Side-chain swaps in a minibinder against a response regulatory domain

The target was a response regulatory domain-containing protein from Pseudomonadota.

Target sequence: MTSTPSSTHTDEQEYLYTALVVDDSAAIRKQLELELRSANIKAEFAETGEEALEKSAQKLYDLIFLDVIMPGIDGYEVCRKMRTSKAMKKTPIIMLSGKTSPLDEVQGVIAGASTYLTKPVQPEQFQKTLTRVSKWLTNFAR

Starting binder sequence: MKIEKVKKYFKESLEYAKKNYKDKEDMWWYLAFIVREAMEQMPPSEREELEEAVKEFIKLFYEYRNQ

The predicted pose of the binder on its target:
């Protein structure tokens, strides 16, 4: 009786974190999926604020990218609602905005956002943000 | 919580961040967290005054970051 050797290591990808990407643009969702995968972060998606609230109520994500302008409820309202959950108190929420102004940043902070990224998302800036998120999650995630 | 104590705390937190962070984005993450803690602890009757204090706090950060 012979048994198959199983000493080979498996190259199955295990993600370090899971992100929710909330944007109604398929191009943005696809871009962020690729960037997140390169940083060992699994991307899950929502196309609307309502879908994002449903998914975040069923699963605790390690970080959230949240488009400001969406049909229906906007990203500021979504962020405010997410922050009413004690489980999401420390979750990084990064706003995605086509324009960034002092007023936009104030609205984001009041809604509970951690920071923002300006669209179009530059890969180098996005990776710097992911590095900062990783520092935050290492210090506060459990 | 008194709004005047929160305003003082914001001012002190900004000065602390100026001294302790080189990267403006690390500074921003710290200050955003300070605001979030204050918003969570303030009673609803104080929310509007707190939001005005946050606006002023962020304006001061912007002036620092752009100067």
């Amino acid at each position: 009786m012979t048994s198959t050797p199983s000493s080979t290591h498996t190259d199955e990808q295990e993600y370090l974190y899971t992100a929710l990407v909330v944007d109604d643009s398929a191009a943005i969702r696809k871009q962020l999926e690729l960037e997140l995968r390169s940083a060992n972060i699994k991307a899950e998606f929502a196309e609307t604020g309502e879908e994002a609230l449903e998914k975040s109520a069923q699963k605790l994500y390690d970080l959230i990218f949240l488009d400001v302008i969406m049909p229906g409820i906007d990203g500021y309202e979504v962020c405010r609602k997410m922050r009413t959950s004690k489980a999401m108190k420390k979750t990084p929420i990064i706003m995605l905005s086509g324009k960034t102004s002092p007023l936009d940043e104030v609205q984001g902070v009041i809604a509970g956002a951690s920071t923002y990224l300006t669209k179009p998302v530059q890969p180098e800036q996005f990776q710097k943000t992911l590095t900062r998120v990783s520092k935050w999650l290492t210090n506060f995630a459990r | 919580m008194k709004i005047e104590k929160v305003k003082k705390y914001f001012k002190e937190s900004l000065e602390y961040a100026k001294k302790n962070y080189k990267d403006k984005e690390d500074m921003w993450w710290y200050l955003a967290f300070i605001v979030r803690e204050a918003m969570e602890q303030m009673p609803p009757s104080e929310r509007e005054e707190l939001e005005e204090a946050v606006k002023e706090f962020i304006k001061l950060f912007y002036e620092y970051r752009n100067q």

All structures and binding outcomes here were predicted by computation, and none was measured.

The first variant changed binder Glu51 to Met, and it ranked worse than the starting design. Glu51, in helix 3, had rested against the target's Ile110. Methionine would seem a reasonable neighbor for isoleucine, but the variant could not be placed reliably on the target, so there were no new contacts to explain the setback. The starting design remained the parent.

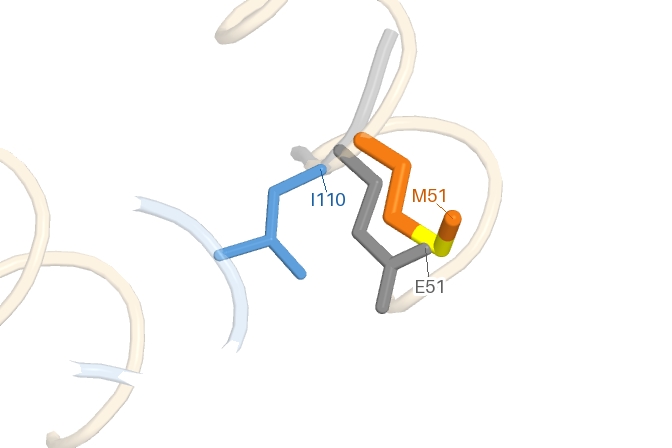
Binder Glu51 to Met beside target Ile110, with the old side chain in gray, the new one in orange and target residues in blue. Dashes in these pictures mark polar contacts in a single prediction; a bond that most other predictions lack is treated as absent in the text.

Swapping Trp29 to Glu together with Lys55 to Phe was computed to be strongly unfavorable. In helix 2, Trp29 had covered a broad patch formed by the target's Pro92, Ser114, Thr115, Arg132, Val133 and Trp136, whereas Lys55 in helix 3 only grazed target Val106. The binding position became uncertain. Putting a small, charged side chain on that partly hydrophobic patch was the likelier cause, though the swaps were not tested separately. Neither was kept.

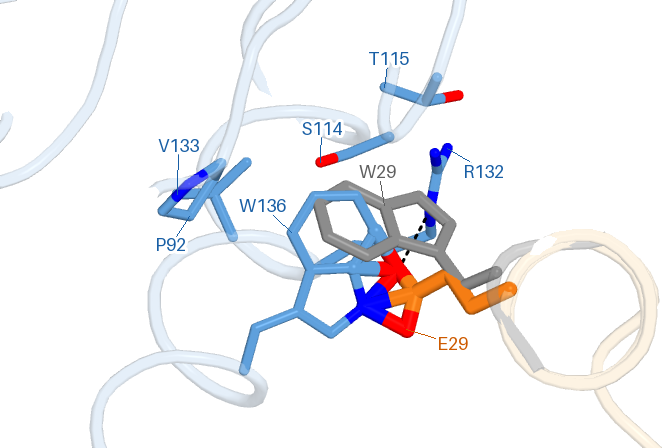
Binder Trp29 to Glu, with target Pro92, Ser114, Thr115, Arg132, Val133 and Trp136.

With Trp28 to Phe, the modelled interface improved greatly. The tryptophan, in helix 2, had lain against the target's Glu105, Val109 and Thr115 and donated a hydrogen bond to the backbone of Ser114. Phenylalanine kept the packing and gave up that bond, while binder Arg36 gained a hydrogen bond to the backbone of target Ala113. The smaller ring may have let the helix settle more comfortably against the target. This variant became the parent.

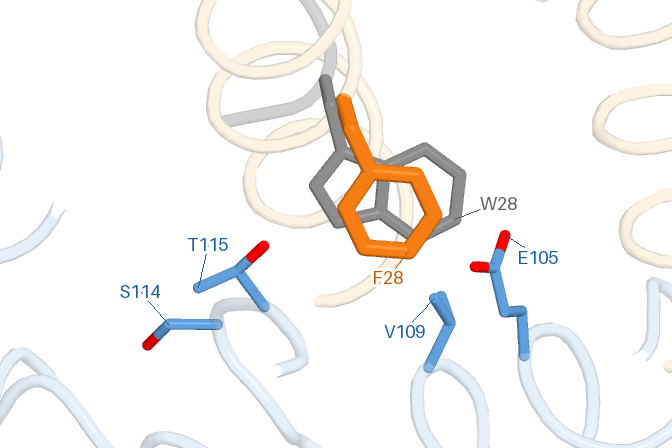
Binder Trp28 to Phe, with target Glu105, Val109, Ser114 and Thr115.

The next variant combined Glu40 to Tyr with Glu51 to Phe and ranked worse. Glu40, in helix 2, had formed a salt bridge with the target's Lys89; tyrosine still leaned on the lysine but could not pair with its charge. Phe51 touched target Ile110 as the glutamate had, and binder Ala32 picked up a contact with target Ser114. The lost charge pair was a plausible cost, although the swap at 51 may have contributed. The parent stayed as it was.

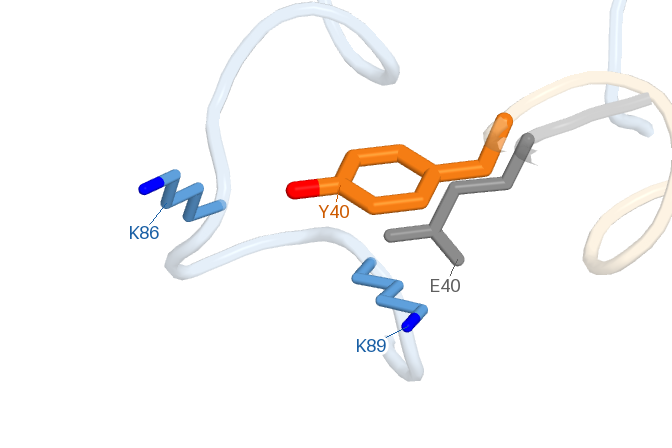
Binder Glu40 to Tyr, with target Lys86 and Lys89.

Glu51 to Arg and Val54 to Ala, made together, caused the modelled interface to deteriorate sharply. Both original helix 3 residues had been in contact with the target's Ile110. Arginine maintained its contact, but the short alanine scarcely reached it. Thinner hydrophobic packing could account for the result, as could the charge reversal at 51. The pair was dropped.

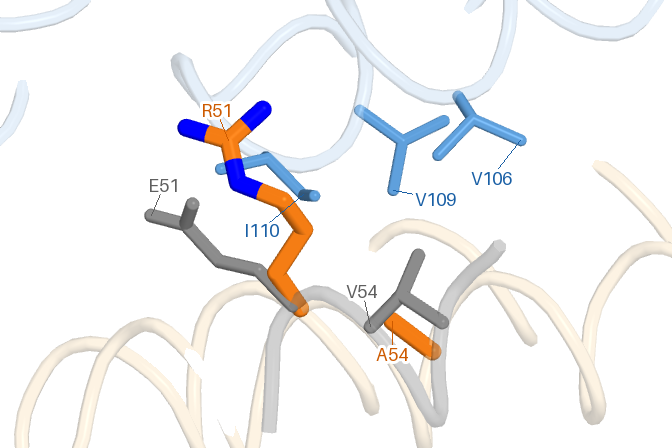
Binder Val54 to Ala and Glu51 to Arg, with target Val106, Val109 and Ile110.

A variant carrying Glu25 to Gly and Tyr62 to Asn ranked better. Glu25, in helix 2, had lain against the target's Arg132, which glycine hardly touched. In helix 3, Tyr62 had contacted target Pro102 and Glu105 and hydrogen-bonded to the latter; asparagine retained the bond without the packing. Binder Phe28 also gained a contact with target Tyr116. Removing bulk may have allowed that ring to seat better, but neither swap could be credited alone. Both were carried into the new parent.

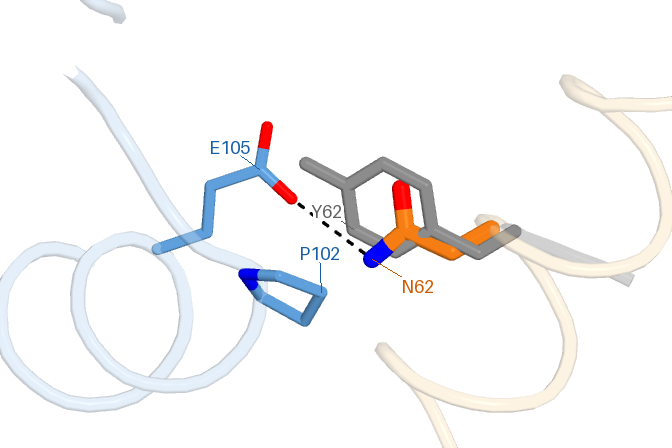
Binder Tyr62 to Asn, with target Pro102 and Glu105.

Arg36 to Tyr with Lys55 to Tyr was computed to be highly unfavorable. Despite sitting near the like charge of target Arg83, Arg36 in helix 2 had packed against that residue and Gly112 and held its hydrogen bond to the Ala113 backbone. Lys55 lay against target Val106 in this parent. With the two tyrosines, no dependable binding arrangement emerged. The arginine's reach and hydrogen bond may have outweighed its electrostatic cost, or a ring at 55 may have fitted poorly. Both swaps were discarded.

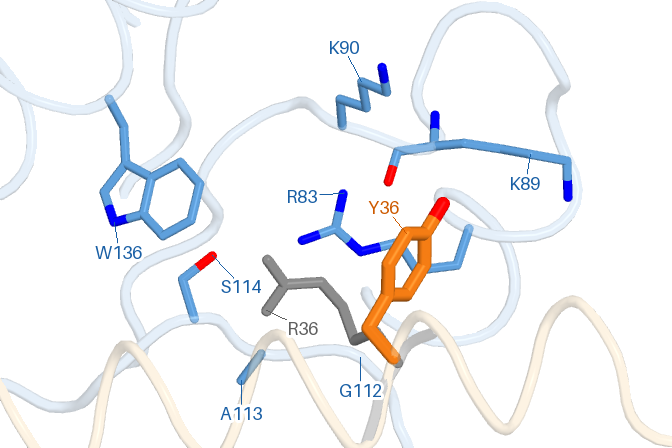
Binder Arg36 to Tyr, with target Arg83, Lys89, Lys90, Gly112, Ala113, Ser114 and Trp136.

When Phe33 to Val was paired with Val54 to Phe, the variant ranked far worse. Phe33, in helix 2, had met the target's Trp136, and Val54 had met its Ile110. The prediction no longer settled on a clear placement for the binder. Valine may have been too short to reach the tryptophan, or phenylalanine too large for the space beside the isoleucine. The parent was retained.

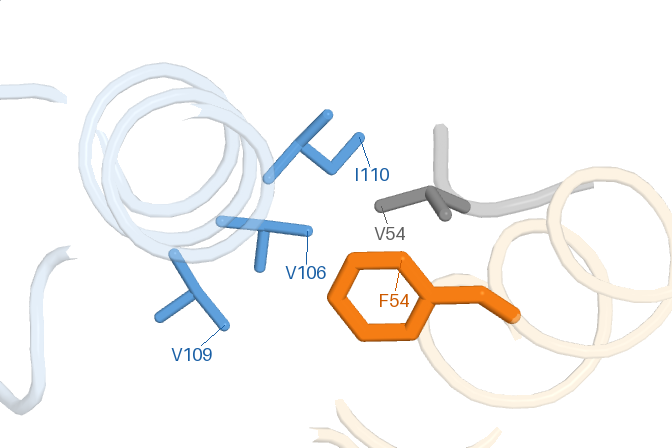
Binder Val54 to Phe, with target Val106, Val109 and Ile110.

Trp29 to Phe left the ranking essentially unchanged. The smaller ring lost touch with the target's Pro92 but still covered Ser114, Thr115, Arg132, Val133 and Trp136. Meanwhile, the backbone of binder Gly25 formed a hydrogen bond with target Arg132, and binder Ala32 came against target Ser114. Set beside the earlier glutamate variant, this suggested that either aromatic residue could serve the patch. With no clear gain, the parent kept Trp29.

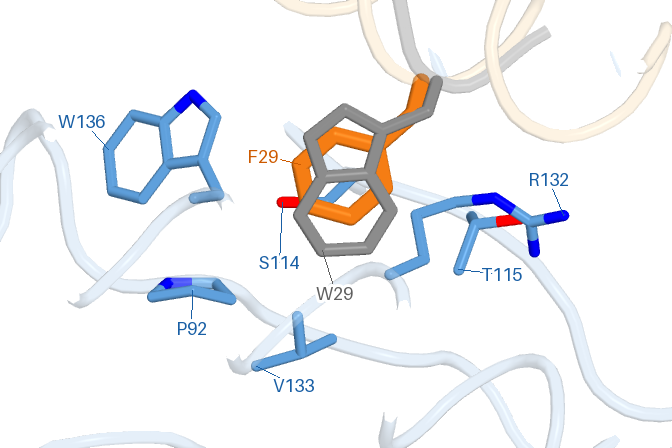
Binder Trp29 to Phe, with target Pro92, Ser114, Thr115, Arg132, Val133 and Trp136.

On swapping Asp23 to Trp and Phe28 to Ala, the modelled interface deteriorated severely. Asp23, in the loop before helix 2, had made a salt bridge with the target's Arg132, and Phe28 had nestled among target Glu105, Val109, Thr115 and Tyr116. The variant lacked both the charge and that ring, and its position on the target was unresolved. Either loss could have been responsible, and the benefit of shrinking residue 28 may well have stopped at phenylalanine. Neither swap went forward.

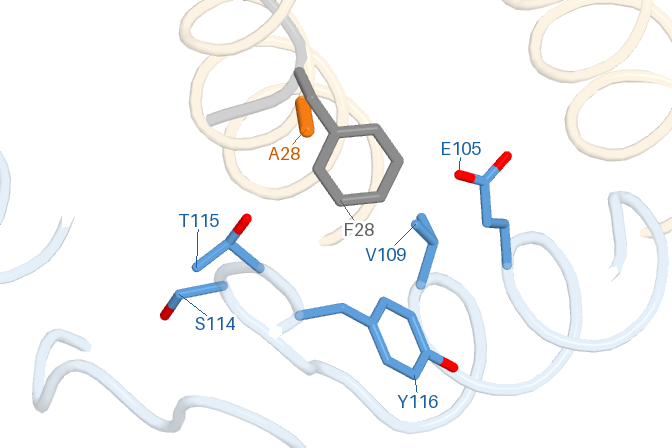
Binder Phe28 to Ala, with the variant laid onto the parent's pose beside target Glu105, Val109, Ser114, Thr115 and Tyr116.

Gly25 to Tyr, accompanied by Phe33 to Met, ranked much worse. Where glycine had just brushed the target's Arg132, tyrosine reached to its Gln125. Met33 preserved the contact with target Trp136, and binder Arg65 gained a hydrogen bond to target Tyr116. These contacts did not explain the decline, though a flexible methionine may be a poorer partner for tryptophan than a flat ring. The parent was unchanged.

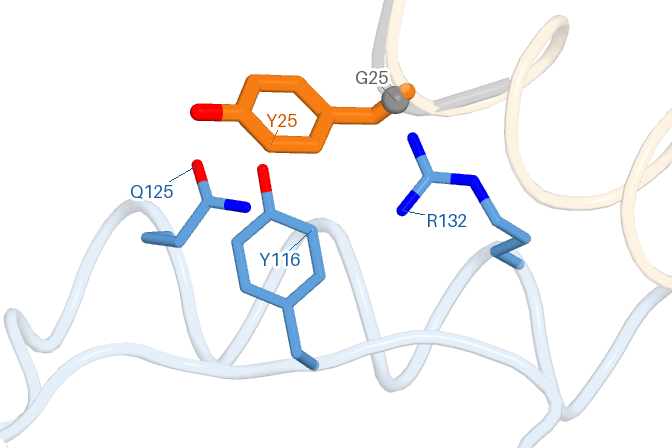
Binder Gly25 to Tyr, with target Tyr116, Gln125 and Arg132.

The combination of Arg47 to Gly and Glu51 to Asp was computed to be very unfavorable. Arg47, in helix 3, had only skimmed the target's Ile110, and glycine made no consistent contact, while Asp51 still touched the isoleucine. So small a change in contacts hardly accounted for the result. Glycine and aspartate both suit helices less well than the residues they replaced, so helix 3 may have been weakened. The variant was set aside.

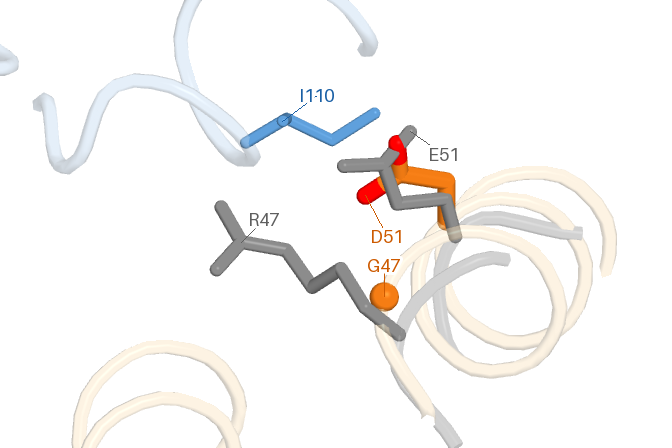
Binder Glu51 to Asp and Arg47 to Gly, with target Ile110.

Glu40 to Lys, on its own, ranked worse. The glutamate's packing and salt bridge with the target's Lys89 both disappeared, and the new lysine found no lasting partner. As with the earlier tyrosine at this position, the result was consistent with Lys89 favoring a negative charge opposite it. Glu40 stayed in the parent.

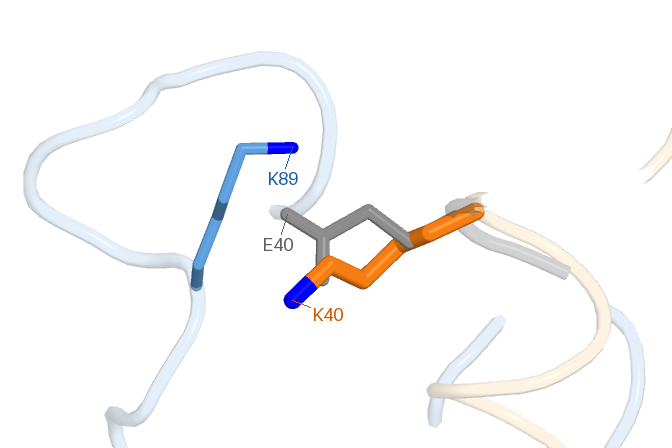
Binder Glu40 to Lys, with target Lys89.

With Leu50 to Trp and Lys59 to Phe, both in helix 3, the modelled interface improved. Neither original residue had made sustained contact with the target, and Trp50 made none either. Phe59, however, lay across the target's Pro102, Leu103 and Val106, a hydrophobic surface well suited to an aromatic ring. Binder Asn62 gained contact with target Pro102, while binder Met39 lost contact with target Ile110. The added packing at 59 was the likelier source of the gain, although an indirect effect of Trp50 could not be excluded. This variant became the parent.

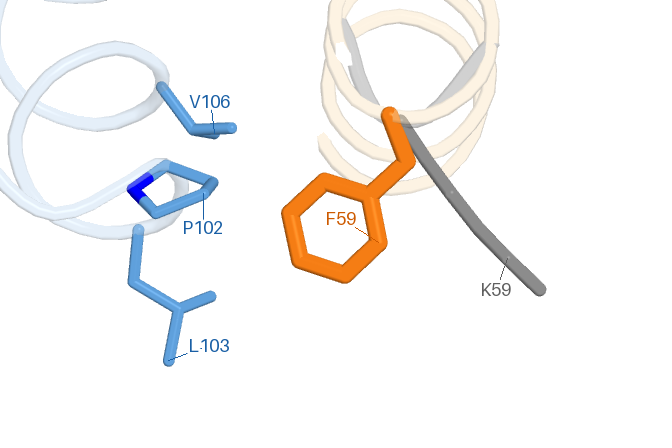
Binder Lys59 to Phe, with target Pro102, Leu103 and Val106.

Asp23 to Glu plus Ile58 to Val ranked far worse. Glutamate kept the negative charge, yet it lost the salt bridge and only glanced off the target's Arg132. In helix 3, Ile58 had spanned target Val106 and Val109, whereas valine reached only Val106. Binder Ala32 gained a contact with target Ser114. Both swaps were chemically conservative, which suggested that side-chain length mattered at one or both sites. Neither was adopted.

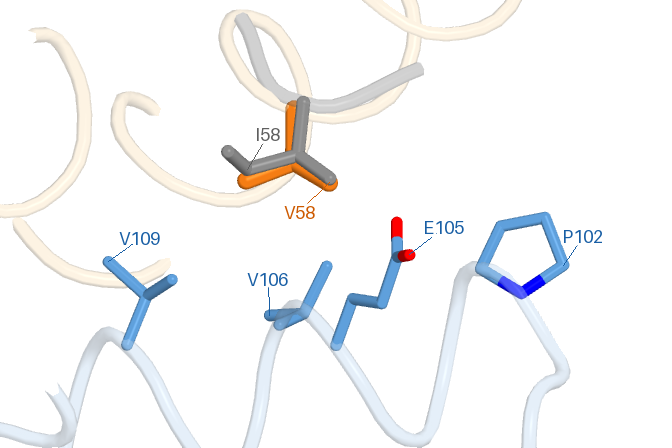
Binder Ile58 to Val, with target Pro102, Glu105, Val106 and Val109.

Lys8 to Gln was computed to be roughly neutral. This helix 1 position made no persistent contact with the target as either residue, which probably explained why removing its charge mattered little. The parent kept Lys8.

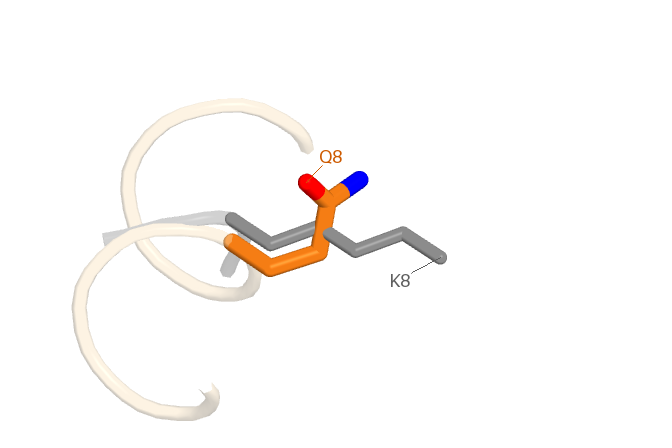
Binder Lys8 to Gln, with no target residue near enough to be drawn.

The best design overall carried Glu25 to Gly, Trp28 to Phe, Leu50 to Trp, Lys59 to Phe and Tyr62 to Asn. It ranked far better than the starting design, and its interface was predicted with confidence.

Final binder sequence: MKIEKVKKYFKESLEYAKKNYKDKGDMFWYLAFIVREAMEQMPPSEREEWEEAVKEFIFLFNEYRNQ

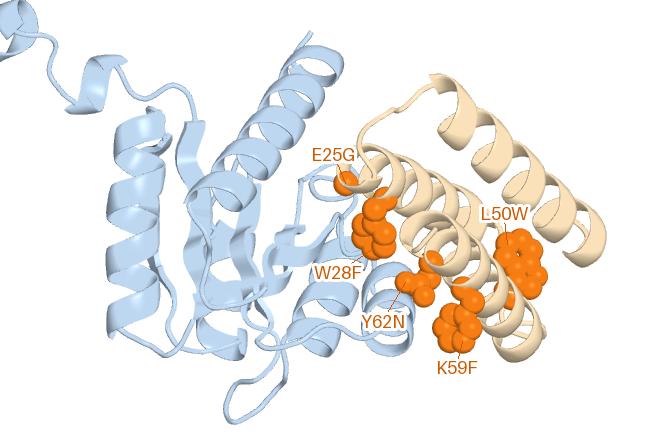
The whole final complex, with the target in pale blue, the binder in pale orange and side chains that differ from the start as orange spheres.

For this target, the predictions favored an aromatic center on binder helix 2. That meant phenylalanine rather than tryptophan at 28, against target Glu105, Val109, Thr115 and Tyr116; tryptophan or phenylalanine at 29, over the patch around target Val133; and phenylalanine at 33, beside target Trp136. Along helix 3 they favored hydrophobic side chains of fitting size: Val54 at target Ile110, Ile58 across target Val106 and Val109, and Phe59 on target Pro102, Leu103 and Val106. Small residues at 25 and 62 were favored as a pair.

Around this core, the best model used complementary charges, with binder Asp23 and Asp26 at target Arg132, binder Glu40 at target Lys89, and binder Arg65 at target Glu105. Binder Arg36 supplied a hydrogen bond to the target backbone at Ala113. The predictions argued against a positive charge at 40 and against replacing Glu51, since every variant that did so ranked worse. They also disfavored variants that stripped the rings from 28, 29 or 33, resized 54 or 58, replaced Asp23 or Arg36, or put an aromatic residue at 55, though those warnings all came from paired swaps.